# Fitting a minibinder to a peptidase S26 domain

The binder covers a patch of helices and loops on a peptidase S26 domain-containing protein from Actinomycetes, where exposed hydrophobic side chains lie among charged ones. It has 67 residues and meets this surface with its first and third helices.

Target sequence: MISLFGVLRRRFVVVTVRGTSMRPAYDDGDQVLVRRDLAPARGRVVVVERPSVDRVGWRAAPVPTAAGRAMISGREWLIKRVAAAPGDPVPRDRVPALAHVPEDRIPPGRLVLLGDNVDVSFDSRLVGYFPAERVLGTVLRPLPRR

Starting binder: MISKGILSYVEYIMKYLKNNGGKSKAAKYFRKKLKKIKKLYEEGNLEEFEKEFKEFLKEFFKYLFSQ

Modelled complex:
């Protein structure tokens, strides 16, 4: 039996921003409230798993929606803005890694994710698409610094 | 396939290495390799450019994802 409060706790997580790739909107050390079940959409800010060792793939399965904080904190996360989602035009002029791809529209299950601070962001400009299944959730708002 | 967009990607990677790799040995190594590869394009040696850039990307992404 799942209580209403148990359901709400699983849908939300607080994440600490690391780095400056989302300045000026988010600074290093800011805490953000993330909604796990809010779909990525163009313009929204998302938390996505960083690609790990040995390929453009992933060493572990995606984090389940019901996963506890220990599993979430055991992974490395990036915070980025959705520049394009499935069905959107491929933003060739903004994203050098995608300038040569044959498709005109973003394929299903793929996202173009960009940091707001262009000079320091590890994002789609360098590596191309991110898989949508690796998104932890959508950032709702920063939490007060206290 | 070689396009105008490929040079933009080469230049972006070069800029990324400057801004994020600084003066580390790895950043210098990759910038040096990328400069040589870009020269192949400028000389019109497009077949060798494509081969070398594909190999560069494999090595570079392996480095990036291993940190």
């Amino acid at each position: 039996m799942i209580s209403l409060f148990g359901v709400l706790r699983r849908r939300f997580v607080v994440v600490t921003v690391r780095g400056t790739s989302m300045r000026p909107a988010y600074d290093d050390g800011d805490q953000v409230l993330v909604r796990r079940d809010l779909a990525p959409a163009r313009g929204r800010v998302v938390v996505v798993e960083r690609p790990s060792v040995d390929r453009v793939g992933w060493r572990a399965a995606p984090v389940p929606t019901a996963a506890g904080r220990a599993m979430i904190s055991g992974r490395e996360w990036l915070i980025k803005r959705v520049a394009a989602a499935p069905g959107d035009p491929v933003p060739r002029d903004r994203v050098p890694a995608l300038a040569h791809v044959p498709e005109d529209r973003i394929p299903p299950g793929r996202l173009v994710l960009l940091g707001d601070n262009v000079d320091v962001s590890f994002d789609s400009r360098l590596v191309g698409y991110f898989p949508a299944e690796r998104v932890l959730g959508t950032v709702l708002r920063p939490l007060p610094r206290r | 396939m070689i396009s105008k967009g490929i040079l933009s990607y080469v230049e972006y990677i070069m800029k990324y290495l400057k801004n994020n790799g600084g003066k580390s040995k790895a950043a210098k190594y990759f910038r040096k390799k990328l400069k040589k590869i870009k020269k192949l394009y400028e000389e019109g040696n497009l077949e060798e450019f494509e081969k070398e850039f594909k190999e560069f990307l494999k090595e570079f992404f392996k480095y990036l994802f291993s940190q």

All structures and binding effects here are predicted by computation, not measured. Each candidate carries one binder mutation and is compared with the working design, the best so far.

## Around the target's L126 and V127

Problem: L64, in helix 3, lies against the target's L126, and its backbone hydrogen-bonds to the target's R50. What does L64H do?

Solution: Computed binding goes down, and no reliable pose emerges. A polar imidazole is probably a poorer neighbour for the target's leucine.

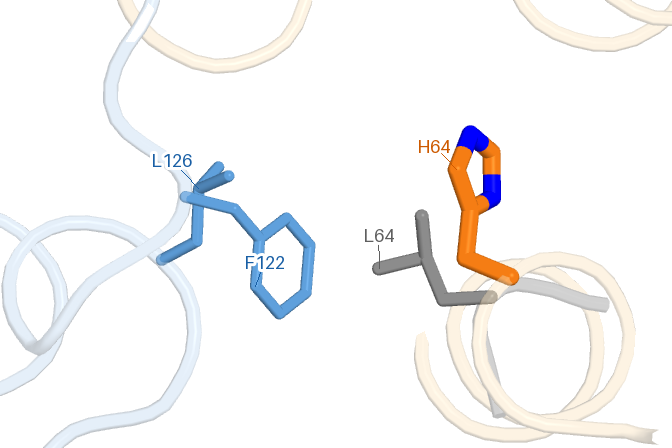
L64H near the target's F122 and L126, with the old side chain gray, the new one orange and target residues blue. In every panel, a dashed line is a polar contact in that particular model; the discussion ignores those that don't recur across predictions.

Problem: Y9, in helix 1, rests on the target's P96, A97 and L126 and hydrogen-bonds to the L126 backbone. How does Y9S fare?

Solution: It is expected to hurt badly, and the binder's placement becomes uncertain. Serine keeps a hydroxyl but likely lacks the reach and surface to replace tyrosine.

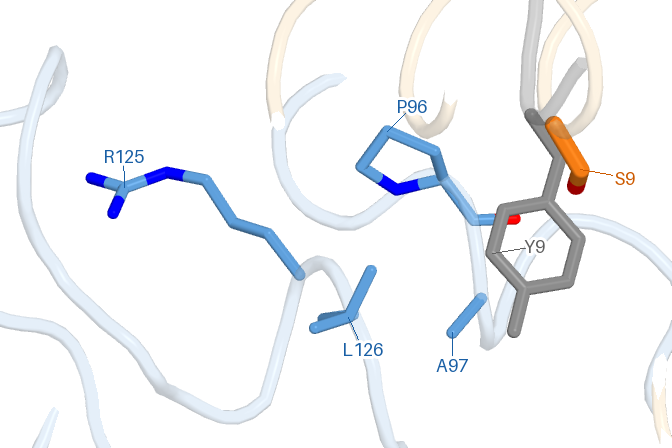
Y9S, overlaid on the earlier design's pose, with the target's P96, A97, R125 and L126.

Problem: F61, in helix 3, touches the target's V127. What happens when F61G removes its side chain?

Solution: Computed binding barely moves. Glycine makes no lasting contact, and the binder's F65 leaves the target's F122, so both contacts appear dispensable here. The working design stays as it is.

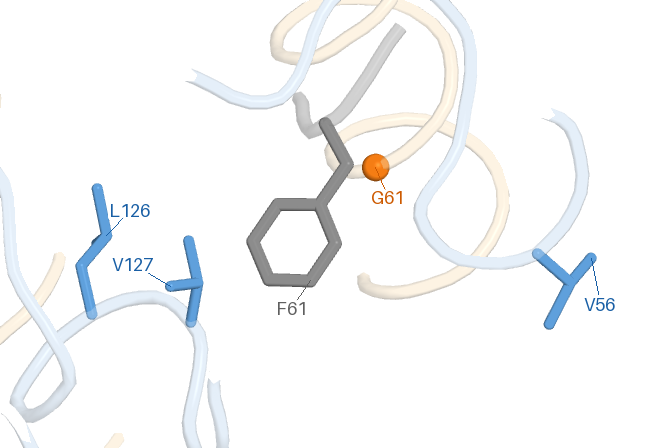
F61G near the target's V56, L126 and V127.

## Along helix 1

Problem: N19 only grazes the target's D119. What follows from N19R?

Solution: Computed binding goes up, and R19 joins the working design. The long, positive arginine lies against D119 and forms a salt bridge. This seems to outweigh the loss of a hydrogen bond from the binder's N20 to the D119 backbone.

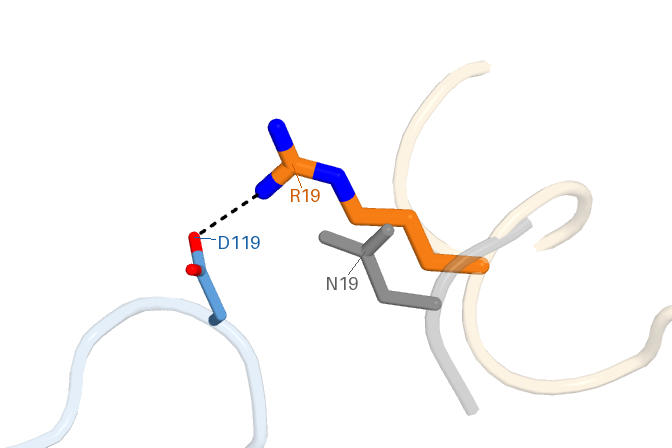
N19R beside the target's D119.

Problem: Y9 spans the target's P96, A97 and L126. Can leucine do that job in Y9L?

Solution: Computed binding drops steeply. Leucine keeps P96 and A97 but loses both the packing and the hydrogen bond with L126. The binder's F60 and L64 also leave that residue, and its F65 leaves the target's V127. New contacts from the binder's Y12, I13 and K15 do not compensate, suggesting that tyrosine helps seat both helices.

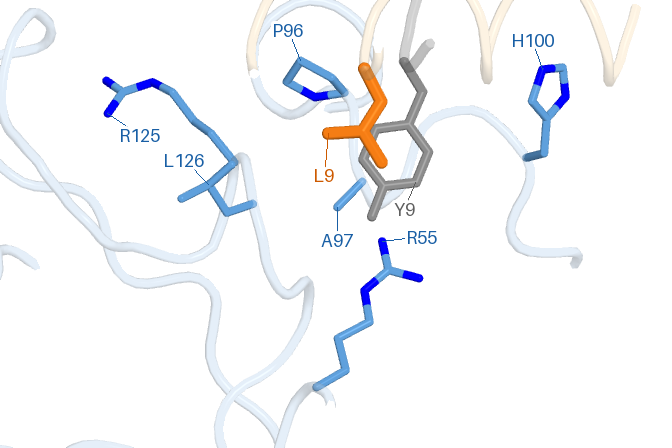
Y9L with the target's R55, P96, A97, H100, R125 and L126.

Problem: Y12 lies against the target's P96, R125 and L126. What is the effect of Y12S?

Solution: A large loss of binding is predicted, with no dependable pose. An aromatic ring can cover proline, leucine and the hydrocarbon stretch of arginine together, which serine is probably too small to do.

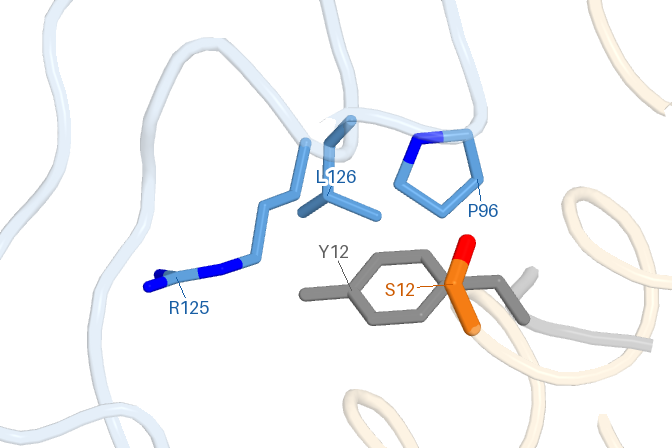
Y12S with the target's P96, R125 and L126.

## Helix 3 and the target's loops

Problem: L57 has no lasting contact with the target. Does L57K matter?

Solution: Computed binding goes up sharply, and the working design takes on K57. Lysine makes no lasting contact either, so the contacts leave the gain unexplained. An effect on the binder's own fold or charge is possible.

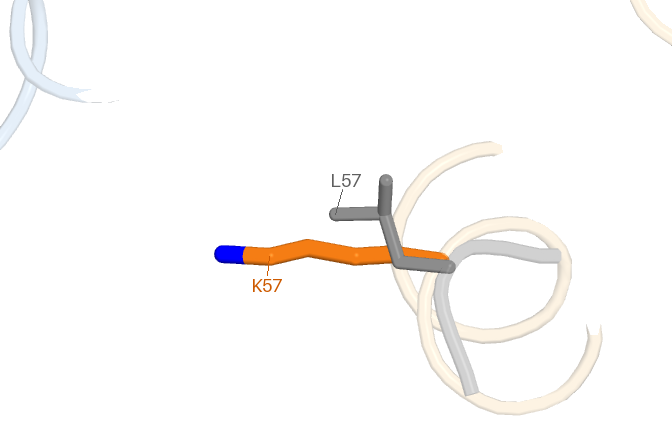
L57K, with no target residue close enough to be drawn.

Problem: F65 nestles against the target's P51, V53, F122 and V127, with a backbone-to-backbone hydrogen bond to V53. How does F65L compare?

Solution: It is expected to hurt greatly. Leucine retains packing with P51, V53 and F122 but loses V127 and the hydrogen bond, while the binder's F60 and L64 leave the target's L126. The phenyl ring may position this end of the helix.

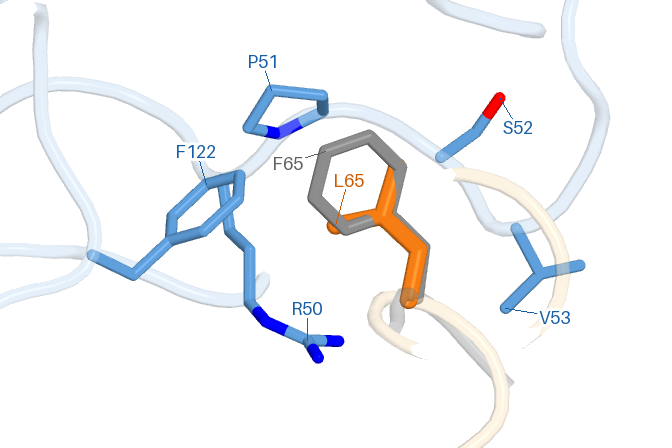
F65L, with the old binder overlaid on the new pose, near the target's R50, P51, S52, V53 and F122.

## The middle of helix 1

Problem: I13 only brushes the target's L126. What comes of I13R?

Solution: Computed binding falls a long way, and the pose becomes unreliable. Isoleucine's shape may support neighbouring binder residues in a way that long, charged arginine cannot.

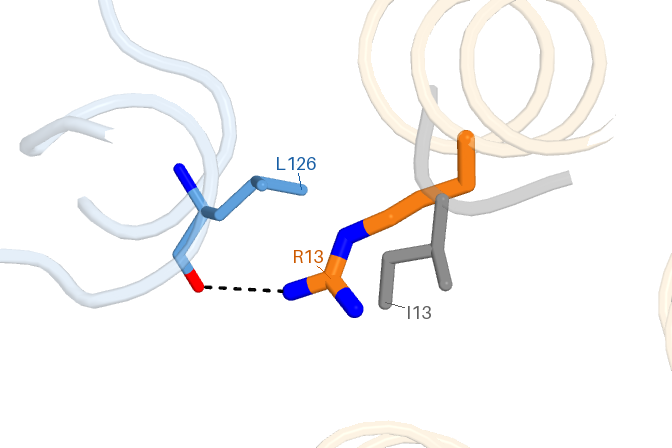
I13R beside the target's L126.

Problem: Y9 still contacts the target's P96, A97 and L126. What does the branched side chain of Y9I offer?

Solution: This mutation is expected to hurt severely, and the binder finds no trustworthy placement. Alongside serine and leucine, it suggests that neither a hydroxyl nor hydrophobic bulk alone replaces tyrosine.

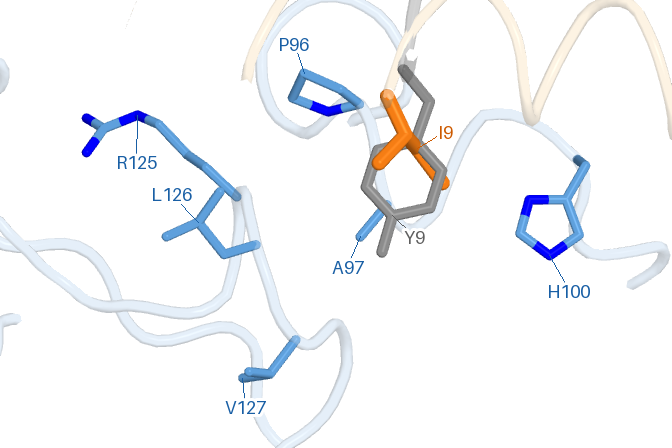
Y9I with the target's P96, A97, H100, R125, L126 and V127.

## The two ends of the interface

Problem: F65 sits among the target's P51, V53, F122 and V127. What does the larger ring of F65W bring?

Solution: Down goes computed binding, by a wide margin. Tryptophan adds the target's R50 and S52 but, like leucine, loses V127 and the backbone hydrogen bond to V53. Fit seems to matter more than size.

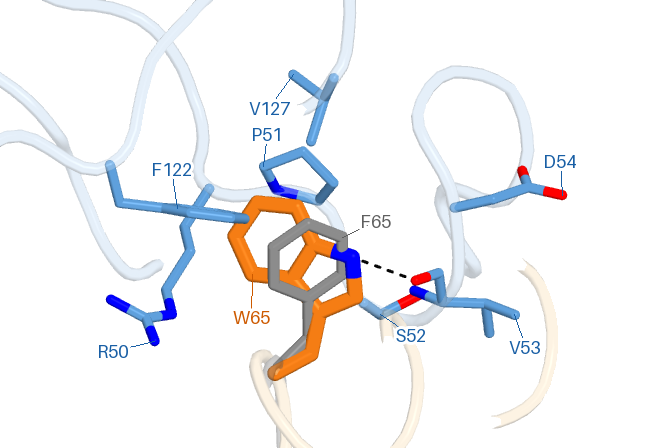
F65W, with the old binder overlaid on the new pose, near the target's R50, P51, S52, V53, D54, F122 and V127.

Problem: S8, early in helix 1, makes only glancing contact with the target's P96 and A99. How does S8Y perform?

Solution: It is expected to help, and Y8 is carried forward. Tyrosine lies across the target's D93, P96 and A99 and hydrogen-bonds to the D93 backbone. The ring probably covers surface that serine left open.

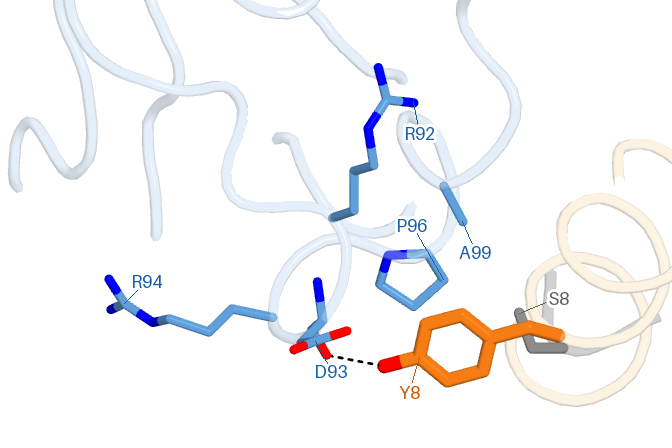
S8Y with the target's R92, D93, R94, P96 and A99.

## Either side of the target's L126

Problem: I13 makes just slight contact with the target's L126. What about its isomer, in I13L?

Solution: Computed binding goes down markedly. Leucine also just brushes L126, but the binder's Y9 stops packing there, although its F65 gains the target's F122. As with arginine, the likely cause is lost support for neighbours, which may depend on isoleucine's branching.

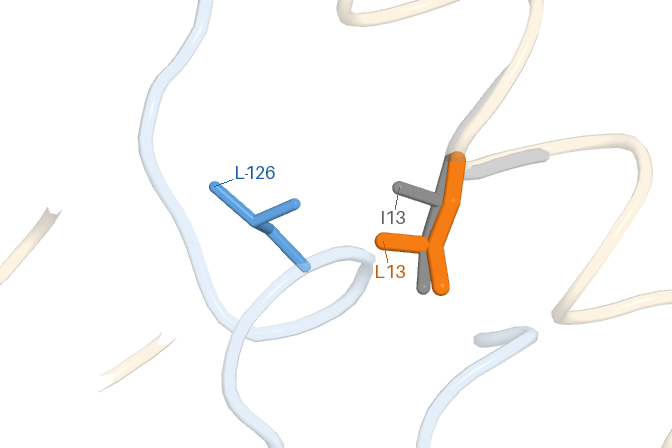
I13L beside the target's L126.

Problem: With Y8 in place, F65 touches the target's P51, V53 and V127 and keeps its hydrogen bond to V53. How does F65L fare in this setting?

Solution: Again it is expected to hurt greatly. Leucine gains the target's F122 and R50, including a backbone hydrogen bond to R50, while the binder's F61 replaces its L64 on the target's L126. All three candidates at position 65 lose V127 and the V53 hydrogen bond, so these may be what phenylalanine secures.

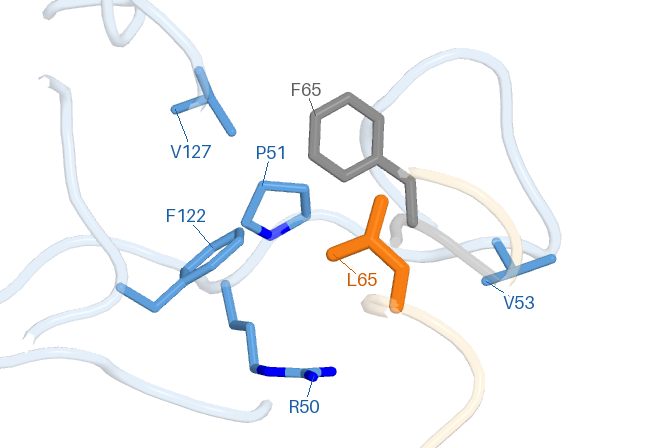
F65L with the target's R50, P51, V53, F122 and V127.

## Helix 2 and the start of helix 1

Problem: Y41, in helix 2, has no persistent target contact. What does Y41F change?

Solution: Computed binding holds about level, and the mutation is not kept. Phenylalanine also stays clear of the target, so the hydroxyl seems unimportant.

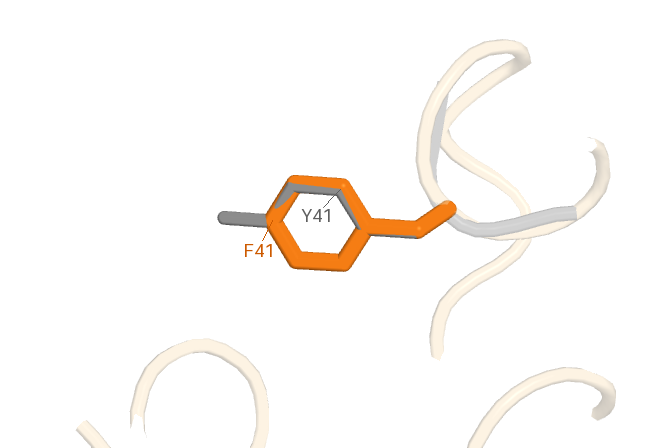
Y41F, with no target residue near enough to be drawn.

Problem: Y8 covers the target's D93, P96 and A99 and hydrogen-bonds to the D93 backbone. What does Y8F do?

Solution: Predicted binding is essentially unchanged, and Y8 stays. Phenylalanine keeps the packing without the hydrogen bond, which suggests that the ring supplies the benefit over serine.

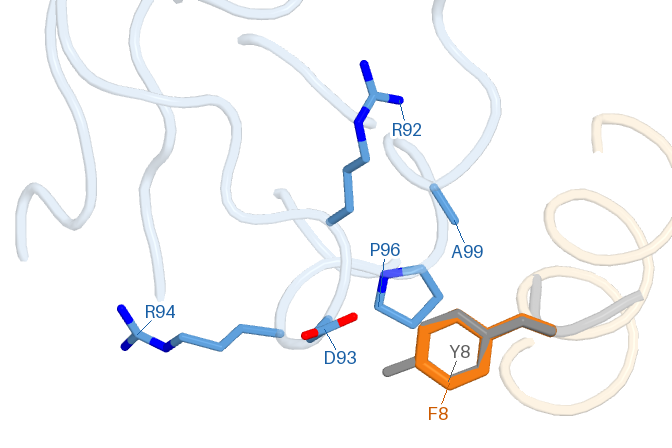
Y8F with the target's R92, D93, R94, P96 and A99.

## What this target wants from a binder

The best design overall combines N19R, L57K and S8Y. Its computed binding is far better than that of the start, and its interface is confidently predicted.

Final binder: MISKGILYYVEYIMKYLKRNGGKSKAAKYFRKKLKKIKKLYEEGNLEEFEKEFKEFKKEFFKYLFSQ

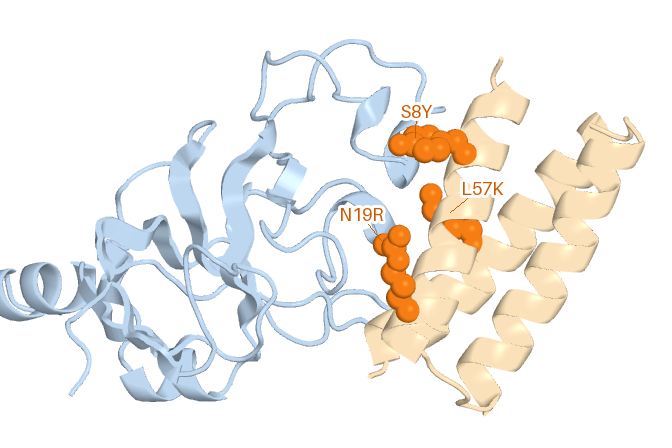
The whole final complex, with the target pale blue, the binder pale orange and side chains that differ from the start as orange spheres.

The predictions favor aromatic and hydrophobic cover over the target's P96 and L126. On the binder, that means tyrosines at 9 and 12 and leucine at 64, with isoleucine at 13 apparently in support. Phenylalanine at 65 suits the target's P51, V53 and V127.

At the edges, they favor tyrosine or phenylalanine at binder position 8 and arginine at 19, facing the target's D119. Lysine at 57 is strongly preferred to leucine, for reasons the contacts do not reveal, while positions 41 and 61 tolerate the mutations tried.

They argue against giving up the rings at binder positions 9 and 12, placing histidine at 64, or assuming that a similar hydrophobic side chain will serve at 13 or 65.